Substitutions in a nanobody against an actinomycete carrier domain-containing protein

The nanobody covered a largely helical surface of its target, a carrier domain-containing protein from Actinomycetes. Exposed leucines formed a nonpolar patch there, accompanied by several acidic side chains, a tyrosine and an arginine.

Target sequence: MTPQQAHRMVTDALRRIAPDIDVNQIHSDEDLRDAGQLDSLDFLSFVELLSTDSGVRIDEDDYPALGSIAAAVDFLCDRSASHDRLTTPPSD

Starting nanobody: QLQLVESGGGLVQAGGSLRLSCTASGSIPFMGWFRQGPGKEREFVAVISLDIGLKYYVDSVKGRFTISRDNAKNTLYLQMNSLKSEDTAVYYCAAMENLITRNFYWGKGTRVTVSS

In silico complex, binder last:
């Protein structure tokens, strides 16, 4: 998926778990749990929504990679794109 | 109509271990453990997603407690190691159909007492 699509998924998920949050006031490198005042169930809900909406498998070892908007966008882009690289023609 | 039945609580010395079990009468997307110590509010301990196995723990139990599930038996477990006196509480099994609405199903609880 594109970074723009991933960013939309991440910000939409944040709005769904914390409707009072202004995602425009969160810097992309900021820690999400602190910035959004997310408790443990809020964070799991965020991860579950990202996994469901993107189709990307997320495991507990991946949680550090989901700590900010920028990191979550990169994570989704990297995981969703990996299958396309396996089909690259060998002629290069 | 969902029923949750906890077991495995008891008296244990500090540094010891206990395993809690929770059997559910049906399949629910999220299950977890909360606890309530004397004079305290009920607090989150751990949760697991049934579909993909996502787990999350409160910081105070990370590395000591392990949540797991036996899908064939609809049974949730909490392995509690290196127990401390501050872990003394009534432990409640919880289930949630939807994390956003937070409509919890609760068990009756099982008491864990950790003696020094």
């Amino acid at each position: 998926m594109t970074p723009q699509q991933a960013h939309r998924m991440v910000t939409d998920a944040l709005r769904r778990i914390a409707p009072d949050i202004d995602v425009n006031q969160i810097h992309s490198d900021e820690d999400l749990r602190d910035a959004g005042q997310l408790d443990s169930l809020d964070f799991l809900s965020f991860v579950e929504l990202l996994s469901t909406d993107s189709g990307v498998r997320i495991d507990e070892d991946d949680y550090p990679a989901l700590g900010s908007i920028a990191a979550a966008v990169d994570f989704l882009c990297d995981r969703s794109a990996s299958h396309d690289r396996l089909t690259t023609p060998p002629s290069d | 109509q969902l029923q949750l039945v906890e077991s495995g609580g008891g008296l244990v010395q500090a540094g010891g271990s206990l395993r809690l079990s929770c059997t559910a009468s049906g399949s629910i997307p999220f299950m977890g453990w909360f606890r309530q110590g004397p004079g305290k509010e009920r607090e989150f301990v751990a949760v697991i997603s049934l579909d993909i196995g996502l787990k999350y723990y409160v910081d105070s139990v990370k590395g000591r407690f392990t949540i797991s599930r036996d899908n064939a038996k609809n049974t949730l477990y909490l392995q509690m190691n290196s127990l401390k006196s501050e872990d003394t509480a009534v432990y409640y099994c919880a289930a949630m159909e939807n994390l956003i609405t937070r409509n919890f199903y609760w068990g009756k609880g099982t008491r864990v007492t950790v003696s020094s």

Residues are numbered sequentially along each chain, without an antibody numbering scheme. At the outset, binder F44, V47, L54 and L99 covered target L41 and L44 between them, while binder R102 formed salt bridges with target D39 and D42. All structures and outcomes came from computation, and none was measured in the laboratory. Each variant was compared with its parent, the best design up to that point.

1. K55R altered a binder lysine whose backbone was hydrogen-bonded to target Y63. The substitution was predicted to be tolerated, without gain, and the parent was kept. The bond persisted, as expected of an interaction made by the main chain.

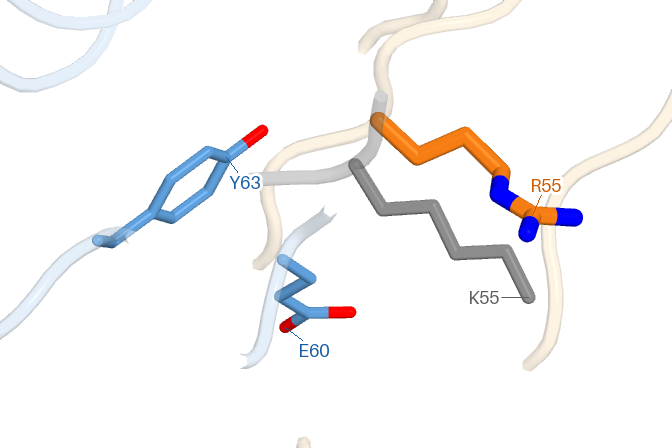
K55R beside target E60 and Y63, with the old side chain gray, the new one orange and target residues blue. The close-ups each come from a single predicted structure, whose polar contacts are dashed; the text counts only contacts that most of the models share.

2. L54F enlarged a leucine that touched target L44, V47, E48, I58, D59 and Y63. The variant ranked worse and could not be placed reliably on the target. The rigid ring may have been too bulky for so enclosed a site.

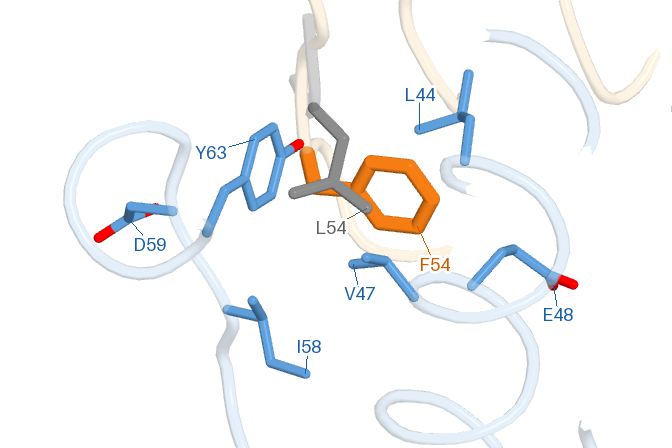
L54F among target L44, V47, E48, I58, D59 and Y63.

3. F30L, V47T and L54T changed the phenylalanine against target E48, the valine against target L41 and L44, and the same enclosed leucine. Together they were computed to be unfavorable. No dependable pose emerged; threonine hydroxyls may have suited the nonpolar patch poorly, but no single substitution could be blamed.

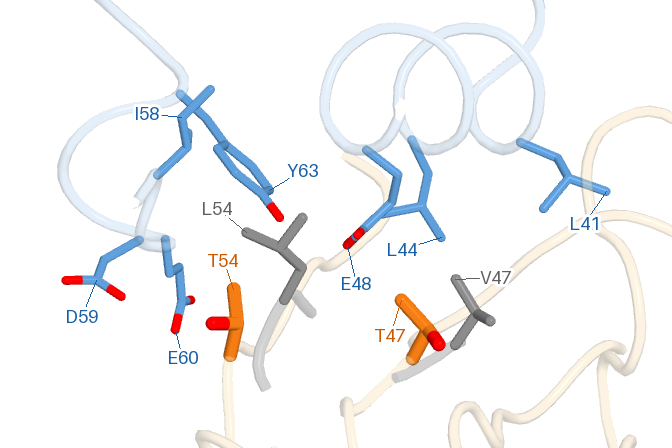
L54T and V47T with target L41, L44, E48, I58, D59, E60 and Y63.

4. F30H replaced the ring resting on target E48 with an imidazole. This variant ranked better and became the parent. Histidine preserved the packing and added a hydrogen bond to E48, suggesting that a ring with a donor suited the carboxylate better than a nonpolar one.

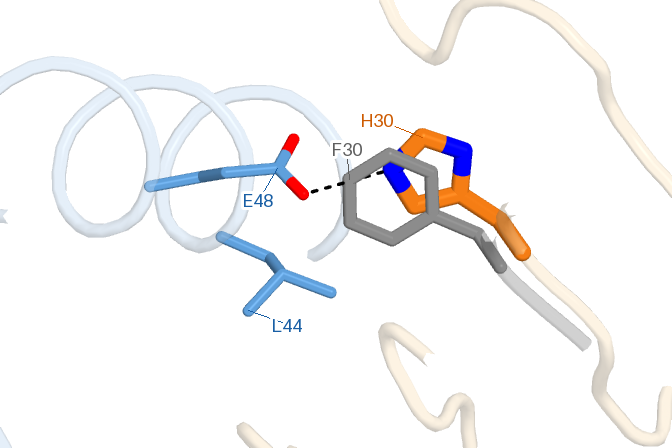
F30H near target L44 and E48.

5. L54I, Y56R and M96V were combined. Binder L54 lay against target L44, V47, E48 and I58; binder Y56 hydrogen-bonded to target R33 and touched S40, F43 and Y63; binder M96 grazed target L41. The set was predicted to be damaging. Isoleucine lost target I58, valine made no lasting contact, and arginine approached target R33. Charge repulsion was one plausible contributor.

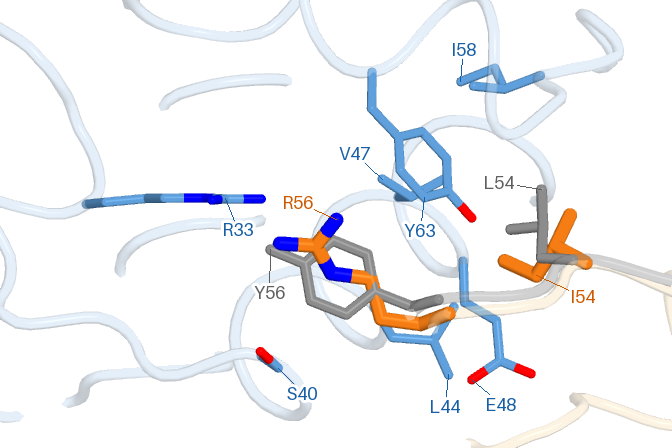
Y56R and L54I with target R33, S40, L44, V47, E48, I58 and Y63.

6. I52F put an aromatic ring in place of an isoleucine touching target E48. It was predicted to be advantageous and was carried forward. Phenylalanine reached both E48 and S51 of the target, and this broader coverage probably helped. Nearby, the backbone of binder K55 gained a bond to target E60, while binder L54 traded target V47 and E48 for D59.

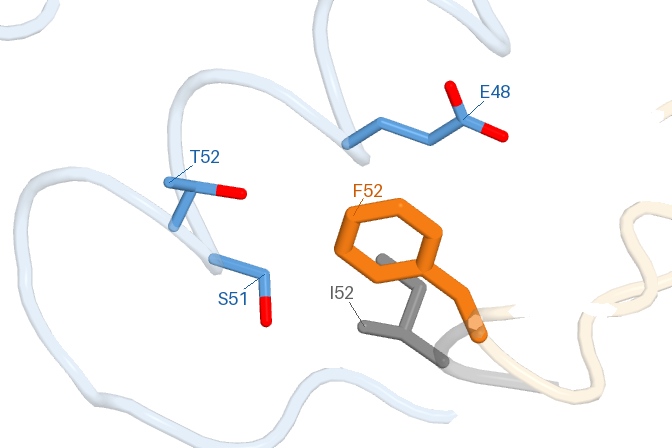
I52F beside target E48, S51 and T52.

7. Y56N removed the tyrosine that bonded to target R33 and lay against S40, F43 and Y63. The variant ranked level with the parent and was not adopted. Asparagine touched target S40 and hydrogen-bonded to its backbone, perhaps offsetting the loss of the ring.

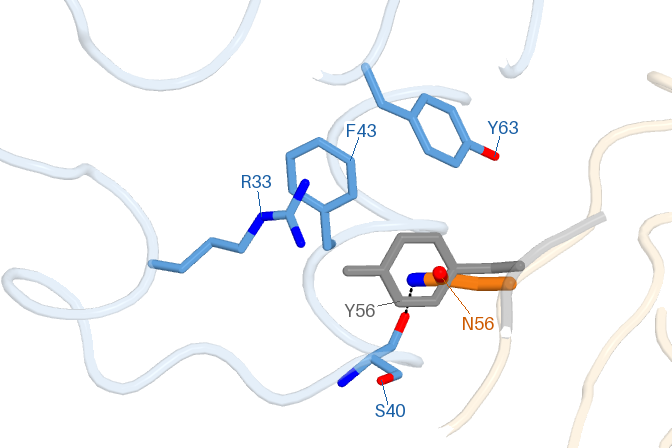
Y56N with target R33, S40, F43 and Y63.

8. F52N exchanged the ring covering target E48 and S51 for a small amide. The result was computed to be unfavorable. Asparagine hydrogen-bonded to E48, but the packing disappeared, as did the bond from binder K55 to target E60. A polar contact apparently could not replace the ring here.

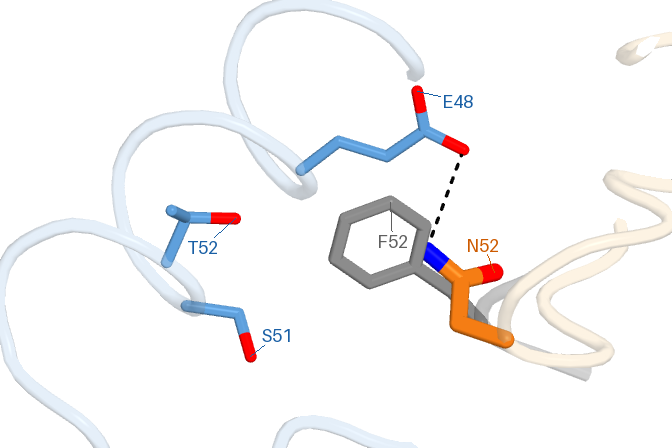
F52N beside target E48, S51 and T52.

9. S49A deleted a binder hydroxyl that was hydrogen-bonded to target E48. This variant ranked far worse. Alanine scarcely reached E48, binder F52 came away from target E48 and S51, and binder L54 lost target D59. The serine probably both satisfied the carboxylate and held the adjoining loop in position.

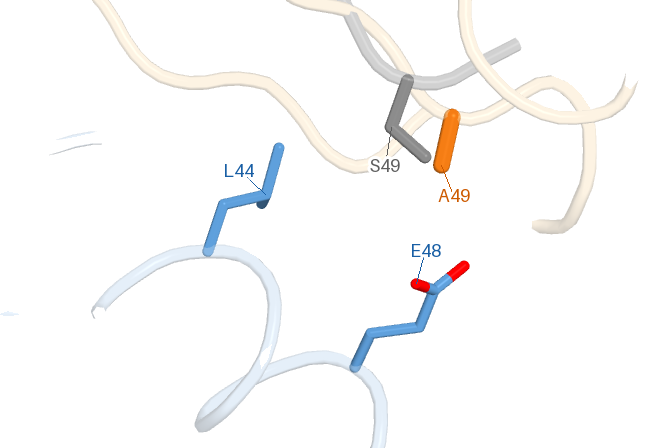
S49A near target L44 and E48.

10. I28L, K55R and Y56N were made together. Binder I28 had no persistent target contact, K55 touched target E60 and made backbone bonds to E60 and Y63, and binder Y56 engaged target R33, S40, F43 and Y63. Computed to be favorable, the combination became the parent. Arginine added a salt bridge to target E60, binder N56 and the backbone of Y57 both bonded to target S40, and binder L28 still lacked a steady contact. The added polar interactions may have acted jointly, since K55R and Y56N had each been neutral in earlier parents, but a contribution from I28L could not be excluded.

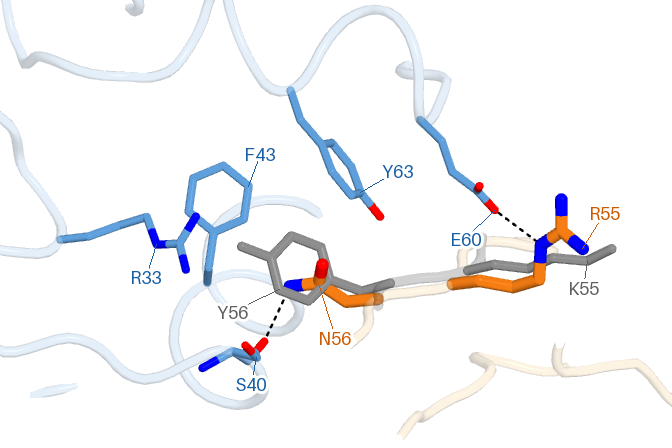
Y56N and K55R with target R33, S40, F43, E60 and Y63.

11. F52L, R55K and N56Y shrank the residue on target E48 and S51 and reverted those bonded to target E60 and S40. The variant ranked worse. Leucine missed S51, lysine lost E60, and although tyrosine recovered its former contacts, both hydrogen bonds to S40 vanished. Any of these losses could have contributed.

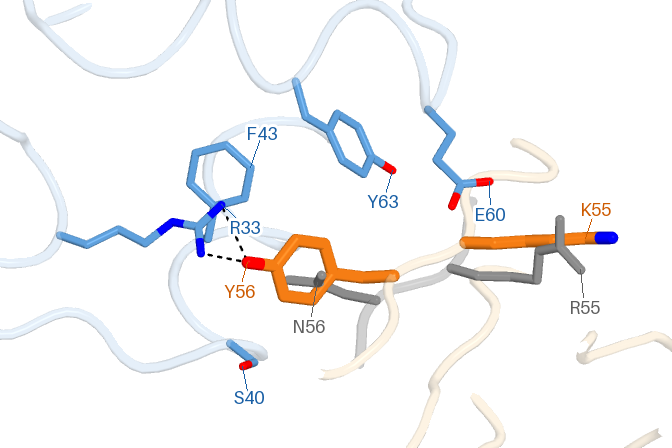
N56Y and R55K with target R33, S40, F43, E60 and Y63.

12. N56V replaced the amide bonded to the backbone of target S40 with a nonpolar group. It was predicted to be tolerated, and the parent stood. Valine packed against target S40, L44 and Y63, which seemingly compensated for the lost bonds from binder N56 and Y57.

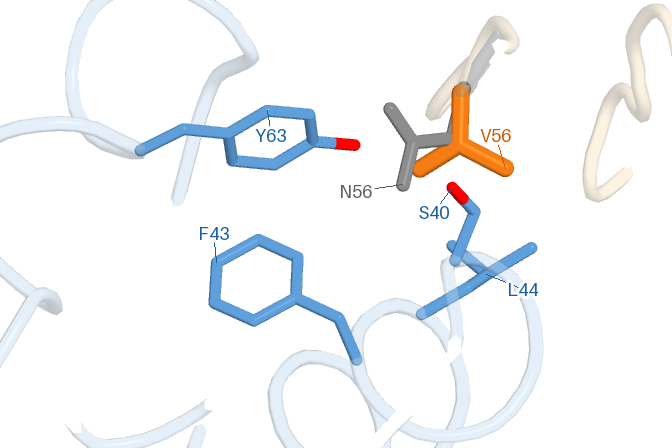
N56V among target S40, F43, L44 and Y63.

13. G53S, R102K and F104L came as a set. Binder G53 and F104 only brushed target E60 and L41, respectively, whereas binder R102 paired with target D39 and D42 and lay on L41. The set was predicted to be severely damaging, and its pose was uncertain. Lysine may have failed to span two carboxylates as arginine can, although losing the flexible glycine or the ring could also have mattered.

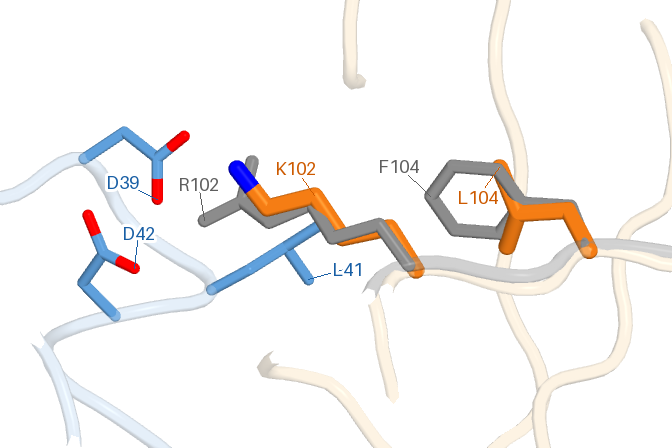
R102K and F104L, laid onto the parent's pose, with target D39, L41 and D42.

14. H30K, V47L and L54I altered the histidine bonded to target E48, the valine on target L41 and L44, and the leucine on target L44 and D59. The variant ranked far worse. With no trustworthy placement, contacts could not explain the result, though reshaping two residues over target L44 may have spoiled the fit.

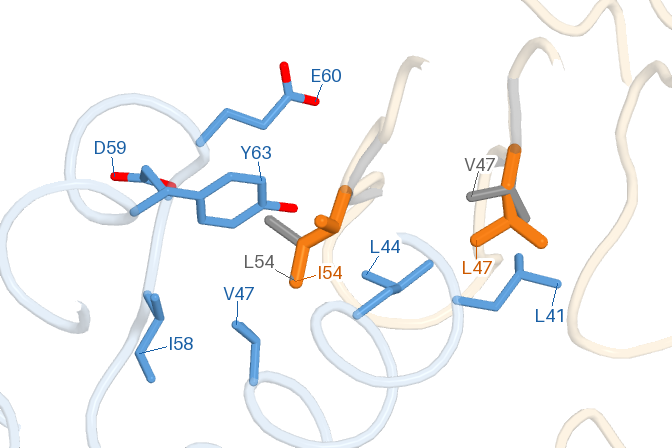
L54I and V47L, laid onto the parent's pose, with target L41, L44, V47, I58, D59, E60 and Y63.

15. F52D introduced a carboxylate where the ring met target E48 and S51. This was computed to be unfavorable. Aspartate gave up the packing and sat near the similarly charged E48, so lost coverage and repulsion probably both counted. Binder L99 also lost contact with target S45.

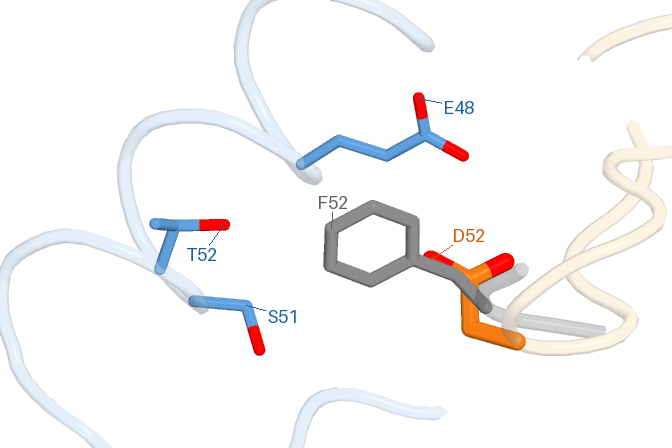
F52D beside target E48, S51 and T52.

16. R55S shortened the residue that formed a salt bridge with target E60 and backbone bonds with E60 and Y63. The ranking was essentially unchanged, and arginine was retained. Serine kept both backbone bonds and made its own hydrogen bond to E60, while binder D59 paired with target R33. The original salt bridge thus appeared replaceable.

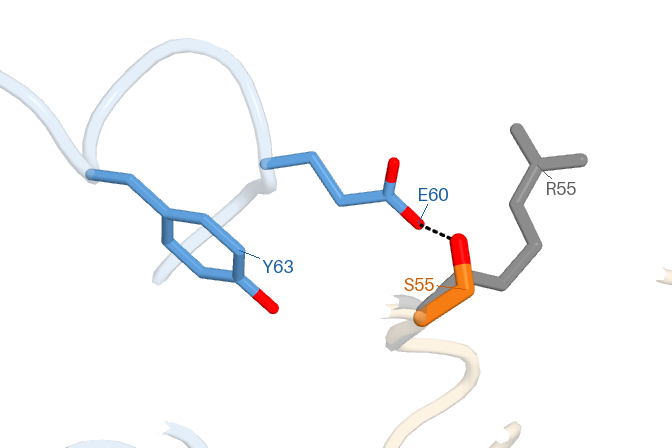
R55S beside target E60 and Y63.

17. V47L, on its own, lengthened the binder valine lying on target L41 and L44. It was predicted to be damaging. Leucine touched the same two residues, so the contacts offered no explanation; its extra bulk may have fitted less well.

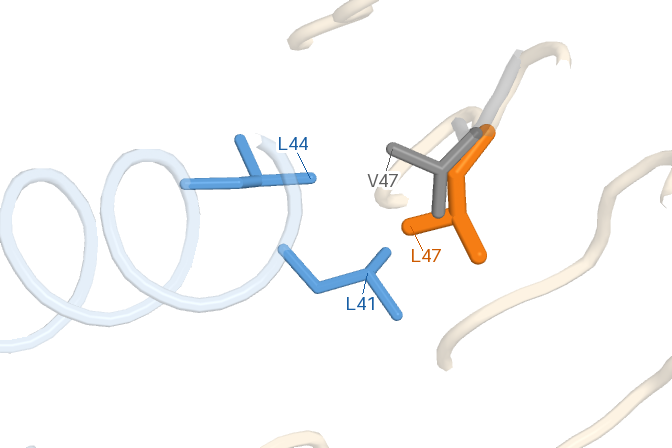
V47L against target L41 and L44.

The best design overall was variant 10, which carried I28L, F30H, I52F, K55R and Y56N. It ranked far better than the starting nanobody, and its interface was predicted with moderate confidence.

Final nanobody: QLQLVESGGGLVQAGGSLRLSCTASGSLPHMGWFRQGPGKEREFVAVISLDFGLRNYVDSVKGRFTISRDNAKNTLYLQMNSLKSEDTAVYYCAAMENLITRNFYWGKGTRVTVSS

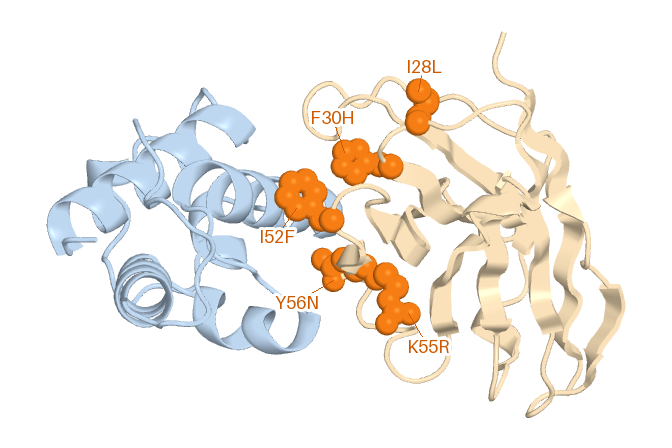
The final complex, with the target pale blue, the binder pale orange and side chains that differ from the start as orange spheres.

The predictions favored a binder that surrounded target E48 with both hydrogen bonds and packing: histidine at position 30, a serine hydroxyl at 49, and a phenylalanine at 52 that also reached target S51. Over the target's leucine patch, they favored the aliphatic binder residues V47 and L54, as enlarging either ranked worse. Binder R102 remained paired with target D39 and D42, although its importance was never tested alone.

Binder positions 55 and 56 were more permissive. The first bonded through its backbone and accepted lysine, arginine or serine, while the second accepted tyrosine, asparagine or valine. The predictions argued against removing the hydroxyl at 49 or placing a small polar or acidic residue at 52. Less certainly, because the evidence came from combined substitutions, they also disfavored threonines over the leucine patch and a positive charge at 56 beside target R33.